User: The target is a DUF7336 domain-containing protein.

Target sequence: MQKVYFLYHVLYEDTDDEVAKIIGIYSSYKNAELAMERTKNKPGFIDFPDGFQILEDVLNRDSWVEGFVTYTYPID

Starting nanobody, numbered sequentially: QVQLQESGGGLVQAGGSLRLSCAASGNTRGLHKMGWYRQAPGKEREFVAGIFIDYPVYADSVKGRFTISRDNAKNTVYLQMNSLKPEDTAVYYCAAHNTRIRESYWGQGTQVTVSS

In silico complex, binder last:
């Protein structure tokens, strides 16, 4: 199975104002991390580093809503 | 704590179109993955289409005919089904997944019947 990695950013998580945006889709976890590093200092992201998340998924499979792994990027 | 309610099913002639809706209510925060499955009589439930945030994915059997979309302000996901075939006859189920707490939710289903 081919795994893919969604890098996305979530603002105001677990509130009525929650907003999520896909930044990119990558072939490896490392590529998603590198993209996060390229993005973290840009306007809109620099003040919200805790919002970055990586979802590992498998495209073209029948279990869309099951068997997922989500990586929350640790920001101090 | 999340309820999913499907609507828009019915009887349609082959070649026709239907638009399904799935409204989410309750604690709908974090439902970044939503989608549609279907189950025909005597068959196992199969994936039809899903959307992660705004990124859609389709089963091969429906690519080019079905379009998934969502309206975040209404917590609603839609399935536009065009060029319907008798083989598309099934109960269509809405599904959602909260990726943070890893919980999945299912609707009760809506019948779609495509006559030749």
């Amino acid at each position: 199975m081919q795994k893919v990695y969604f890098l996305y950013h979530v603002l105001y998580e677990d509130t009525d104002d929650e907003v999520a945006k896909i930044i990119g889709i990558y072939s490896s976890y490392k590529n998603a991390e590198l993209a996060m590093e390229r993005t973290k200092n840009k306007p809109g992201f620099i003040d919200f580093p805790d919002g970055f998340q990586i979802l590992e998924d498998v495209l073209n499979r029948d279990s869309w809503v099951e068997g997922f792994v989500t990586y929350t990027y640790p920001i101090d | 704590q999340v309820q999913l309610q499907e609507s828009g099913g019915g009887l349609v002639q082959a070649g026709g179109s239907l638009r399904l809706s799935c409204a989410a209510s309750g604690n709908t925060r974090g439902l970044h993955k939503m989608g549609w499955y279907r189950q025909a009589p005597g068959k196992e439930r199969e994936f039809v289409a899903g959307i992660f945030i705004d990124y859609p994915v389709y089963a091969d059997s429906v690519k080019g005919r079905f379009t998934i979309s969502r309206d975040n302000a209404k917590n609603t996901v839609y399935l536009q089904m065009n060029s319907l075939k008798p083989e598309d006859t099934a109960v269509y189920y809405c599904a959602a997944h909260n990726t943070r707490i890893r919980e999945s939710y299912w609707g009760q289903g809506t019948q779609v019947t495509v006559s030749s």

Advisor: All structures and outcomes here come from prediction, with no experimental measurement of binding.

User: The first variant is G30R/I53V. The binder's G30 grazes target E18, and its I53 rests against target Y8, A20, K21 and I22. What happens?

Advisor: Predicted binding is far weaker, with no reliable pose. Valine may underfill that largely hydrophobic patch, or arginine may crowd the loop. The starting design remains the parent, the best so far.

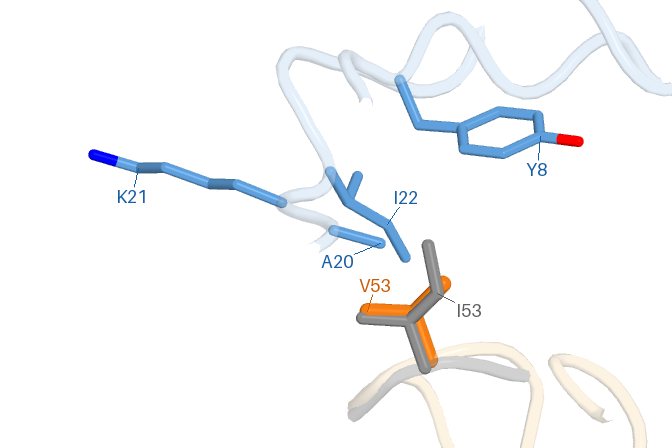
I53V beside target Y8, A20, K21 and I22, with the old side chain gray, the new one orange and target residues blue. Here and below, any dashes link polar atoms that lie close in one sampled model; the text goes by what most predictions agree on, which may be fewer bonds.

User: What about G35S/D54Y? G35 brushes target W64, and D54 brushes target I22.

Advisor: It underperforms badly in silico and finds no convincing placement. Such slight contacts don't explain why.

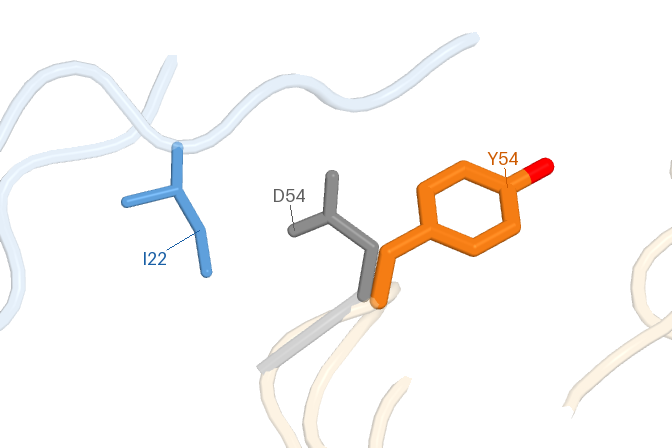
D54Y near target I22, overlaid on the parent's pose.

User: Next is K33W/M34F. K33 salt-bridges target D57 and touches W64 and F68; both binder residues hydrogen-bond to target W64.

Advisor: This comes out behind in the prediction. W33 keeps only target F68, F34 has no stable contact, and other binder residues lose contacts with target W64 and V65. Giving up the charge pair probably contributes.

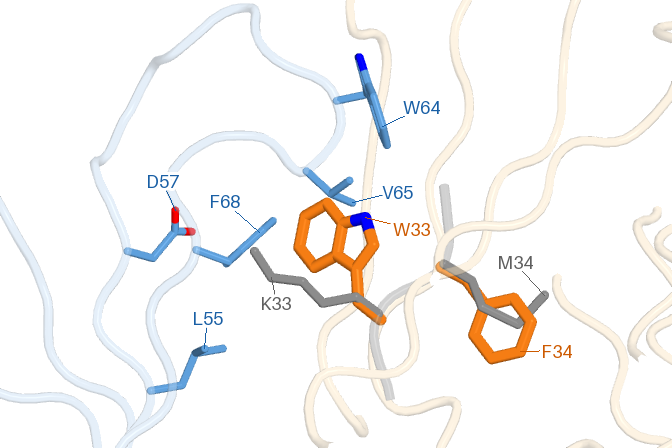
K33W/M34F with target D57, W64, V65 and F68.

User: And R29P/F52W/I53L/H97G? R29 salt-bridges target D16, F52 and I53 cover the patch around target Y8 and I22, and H97 touches target V65 and F68.

Advisor: By the model, it is much less likely to bind, and its pose is uncertain. Several contact sites change together, so blame cannot be assigned.

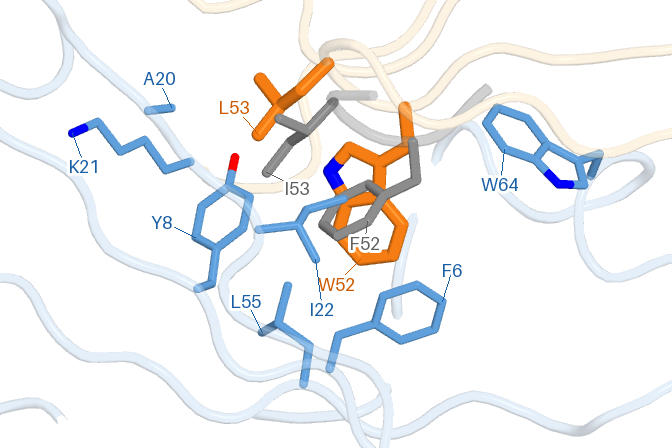
F52W/I53L with target F6, Y8, I22 and L55.

User: How does H32F/H97W do? H32 hydrogen-bonds to target E18, and H97 to the backbone of target V65.

Advisor: Predicted binding is stronger, making this the parent. F32 lies against target Y8, V10, E18 and A20, and the binder's G30 backbone now bonds to E18. W97 only skims target F68, and hydrogen bonds to the target's W64 and V65 backbone disappear. The added hydrophobic packing plausibly outweighs those losses, though neither mutation is tested alone.

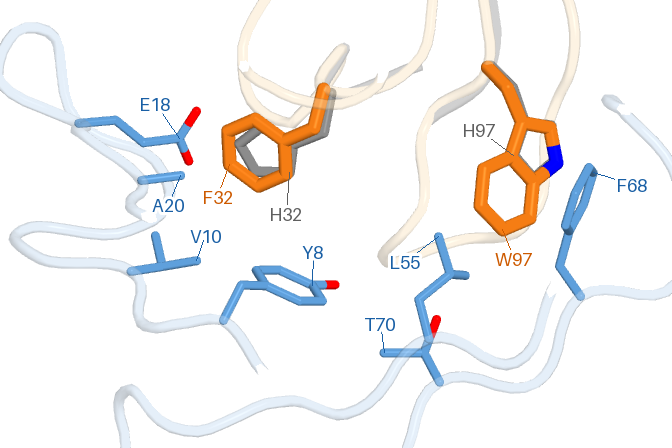
H32F/H97W with target Y8, V10, E18, A20 and F68.

User: Consider R29W/G35A/F52Y/Y58V. R29 engages target D14 through D16, and F52 sits among target F6, Y8, I22, L55 and W64. G35 and Y58 graze target W64 and R61, respectively.

Advisor: It falls far behind in the prediction, without a dependable pose. A hydroxyl may suit the greasy site around F52 poorly, but that is one candidate among several.

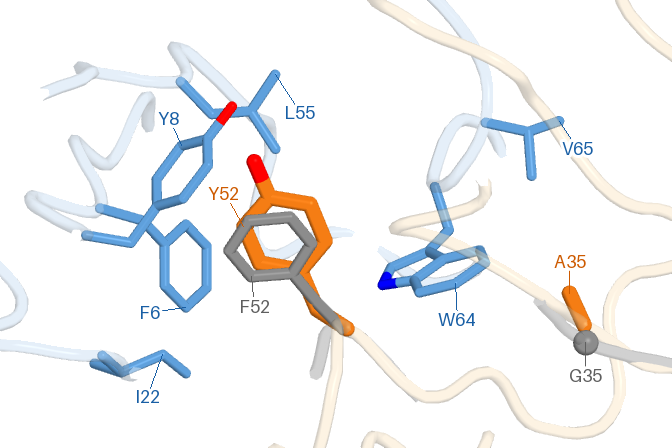
F52Y/G35A on the parent's pose, with target F6, Y8, I22 and W64.

User: What of V57L/I101T? V57 touches target W64, while I101 has no lasting contact.

Advisor: The pair outperforms the parent in silico and replaces it. L57 keeps target W64 and also reaches target L59, while T101 makes no stable contact. The longer hydrophobic side chain is the likelier explanation.

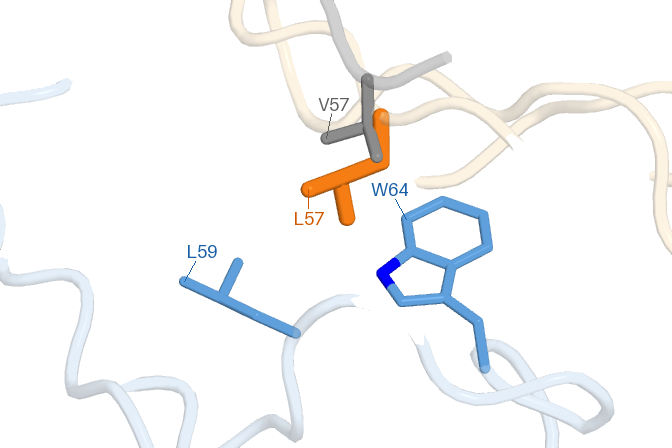
V57L with target L59 and W64.

User: Now R29W/F32G/K33R/G50H. R29 and K33 pair with target D16 and D57, F32 covers target Y8 and V10, and G50 brushes target W64.

Advisor: These are expected to reduce affinity sharply, and no credible pose emerges. Stripping away the F32 ring is one plausible cause.

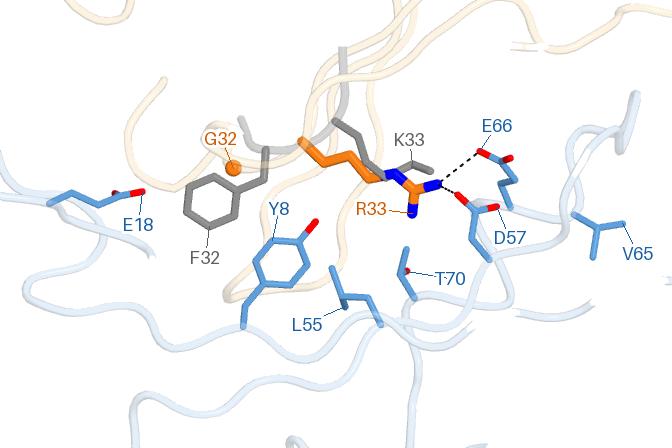
K33R/F32G with target Y8, E18 and D57.

User: And R29P/I53R? R29 meets the target's D14 to D16 loop, and I53 lies on target Y8, A20 and I22.

Advisor: Predicted binding is much weaker, and the placement is unreliable. Arginine brings charge into a hydrophobic patch, while proline may distort CDR1.

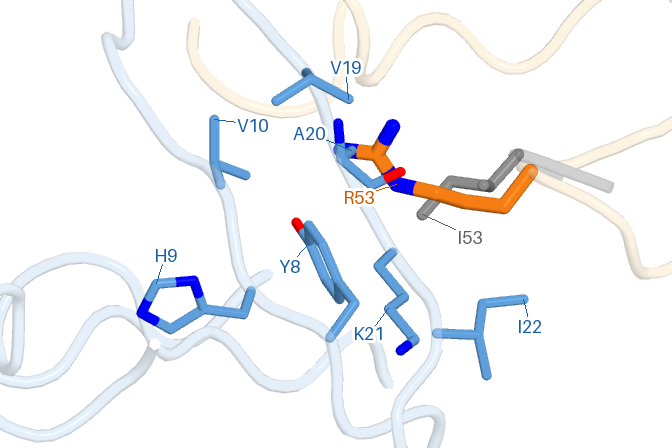
I53R on the parent's pose, near target Y8, A20 and I22.

User: Next comes R29N/G35H/Y58M/R102Q. R29 holds that same loop, R102 touches target F68, and G35 and Y58 have no stable contacts here.

Advisor: It comes out ahead in the prediction, and all four mutations enter the parent. N29 gives up the salt bridge to target D16 but hydrogen-bonds to target E18 and the T15 backbone. Q102 adds a bond to the target's F68 backbone, while H35 and M58 make no lasting contact. The two amides may fit these polar groups better than long arginines do.

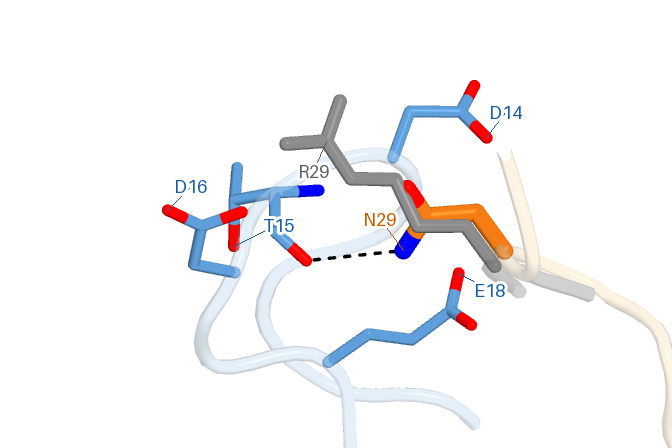
R29N with target D14, T15, D16 and E18.

User: What about M34F/P56T? Neither residue consistently touches the target in this parent.

Advisor: It underperforms by a wide margin in silico. Neither new residue makes contact, yet the pose moves and the binder's N29 loses its bonds to target T15 and E18. Position 34 usually faces a nanobody's core, so a ring there might displace CDR1.

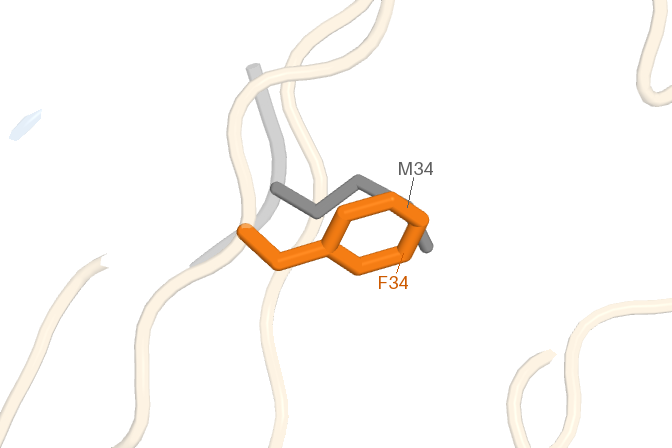
M34F, with no target residue close enough to draw.

User: And E103R/S104D, also without stable target contacts?

Advisor: By the model, binding is less likely. Both positions stay out of contact, so the interface offers no direct explanation.

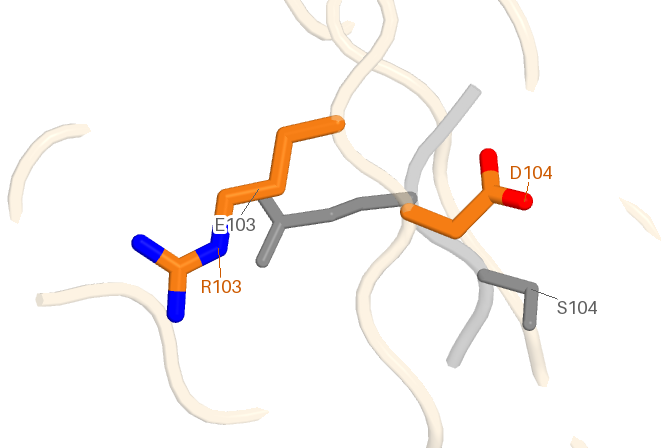
E103R/S104D, with no target residue in drawing range.

User: How does P56T/S104D fare, again changing residues without lasting contacts?

Advisor: Predicted binding is about unchanged, and the parent stays. Neither new residue engages the target, though the binder's Y55 gains target L59. This points toward M34F and E103R as the liabilities in the previous two variants.

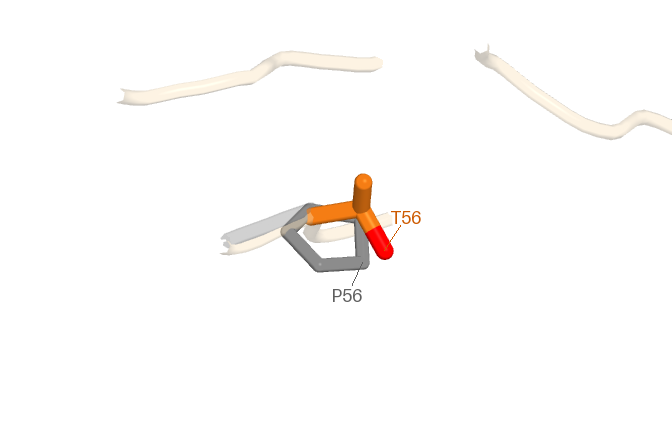
P56T, with no target residue near enough to show.

User: Then N29R/D54T? N29 bonds to target T15 and E18, and D54 skims target I22.

Advisor: The pair is expected to reduce affinity. R29 regains the salt bridge to target D16 but loses E18, while T54 still only skims target I22. The bridge seems a poor trade for asparagine's hydrogen bonds, although T54 could contribute.

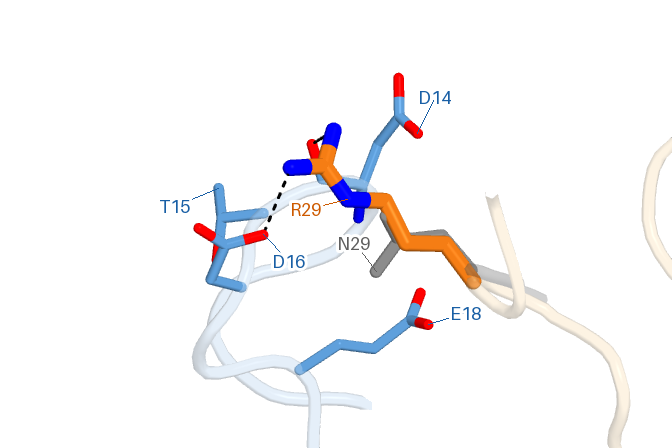
N29R with target D14, T15, D16 and E18.

User: What happens with T99F/Q102M? T99 hydrogen-bonds to target Y8 and T70, and Q102 to the target's F68 backbone.

Advisor: It lands far behind in the prediction. The binder repositions, with F99 against target L55 and M102 out of stable contact. Neither new side chain can replace those hydrogen bonds, which probably hold CDR3 in place.

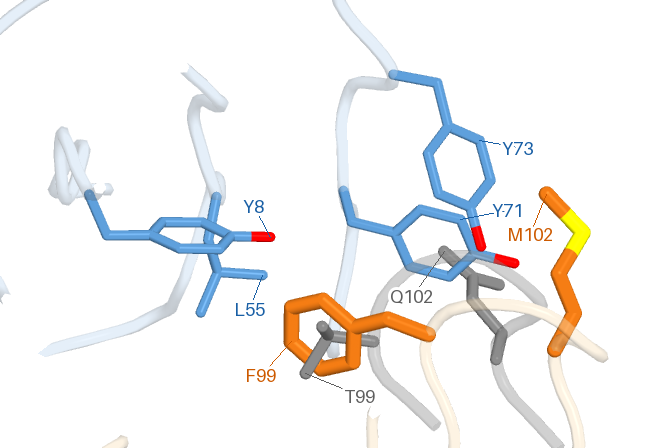
T99F/Q102M with target Y8, L55, Y71 and Y73, the parent overlaid on the new pose.

User: And N29R/F32H? N29 bonds to target T15 and E18, while F32 contacts target Y8, V10, E18 and A20.

Advisor: Predicted binding is weaker. R29 returns to target D16, and H32 bonds to target E18 and touches A20 but misses Y8 and V10. That fits a preference for a nonpolar ring at 32, though the two reversions share the outcome.

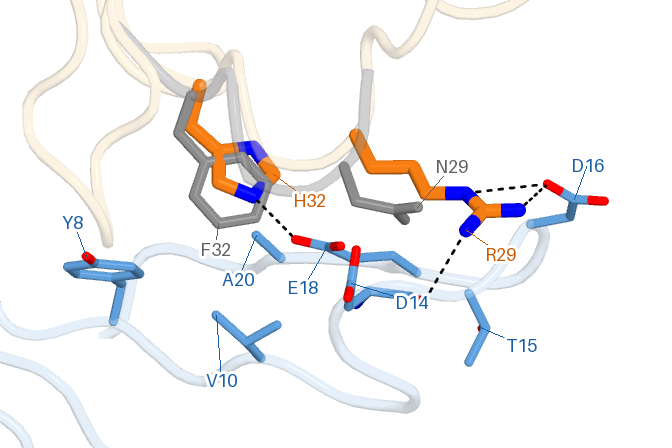
N29R/F32H with target Y8, V10, D16, E18 and A20.

User: How about N29R/D54T/M58Y/W97P? N29 holds target T15 and E18, D54 grazes target I22, M58 has no stable contact, and W97 now leans on target W64 and F68.

Advisor: The model makes binding much less likely and gives no trustworthy pose. N29R/D54T alone costs less, implicating the additions. W97P is the stronger suspect, since it removes aromatic packing and constrains the backbone.

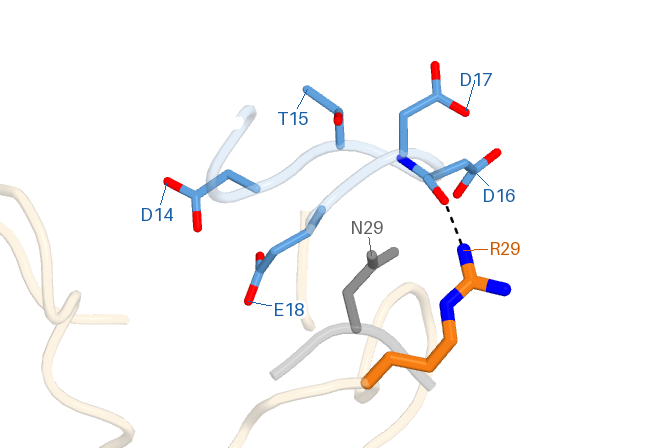
N29R near target D14, T15, D16 and E18.

User: What of F32Y/I53N/N98Q/R100V? F32 and I53 flank target Y8 and A20, N98 brushes target F68, and R100 salt-bridges target E13 and D14.

Advisor: It underperforms heavily in silico, with no settled pose. Adding polar groups to the hydrophobic patch and removing the salt bridges could each matter.

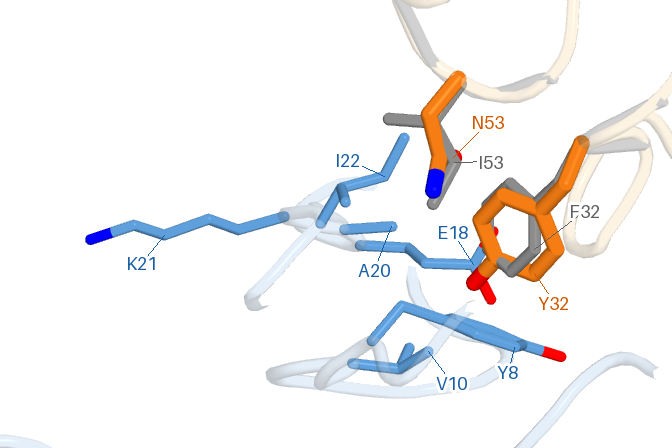
F32Y/I53N on the parent's pose, with target Y8, V10, A20 and I22.

User: Which design is best overall?

Advisor: The one carrying R29N/H32F/G35H/V57L/Y58M/H97W/I101T/R102Q. Its predicted binding is far stronger than the starting design's, and its interface is modelled with confidence.

Final sequence: QVQLQESGGGLVQAGGSLRLSCAASGNTNGLFKMHWYRQAPGKEREFVAGIFIDYPLMADSVKGRFTISRDNAKNTVYLQMNSLKPEDTAVYYCAAWNTRTQESYWGQGTQVTVSS

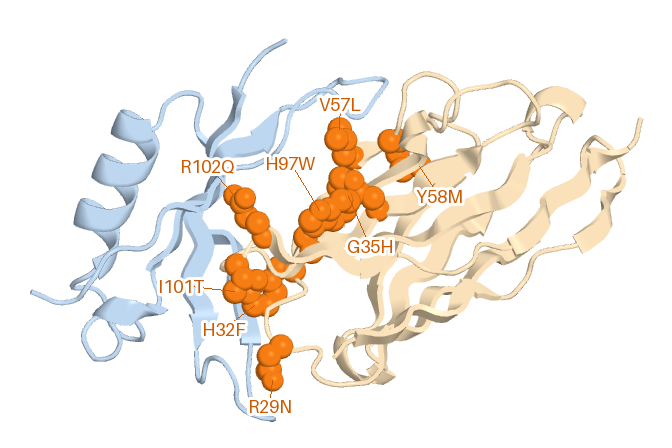
The final complex, with the target pale blue, the binder pale orange and mutated side chains as orange spheres.

User: What does this target want from a binder?

Advisor: The predictions favor hydrophobic cover for the target's strand residues F6, Y8, V10, A20, I22, I25 and L55, supplied by binder F32, F52, I53 and Y55. Binder L57 extends that cover to target L59, and W97 to target W64 and F68.

Around this, they favor positive charge at binder K33 for target D57, and at R100 for target E13 and D14. Neutral hydrogen-bonding side chains suit the other sites: binder N29 for target T15 and E18, T99 for target Y8, and Q102 for the target's F68 backbone.

They disfavor variants that replace binder F52 or I53, remove the rings at 32 or 97, make 99 and 102 nonpolar, or introduce F34 or R103. These lessons come from combined mutations, so each is tentative for any single position.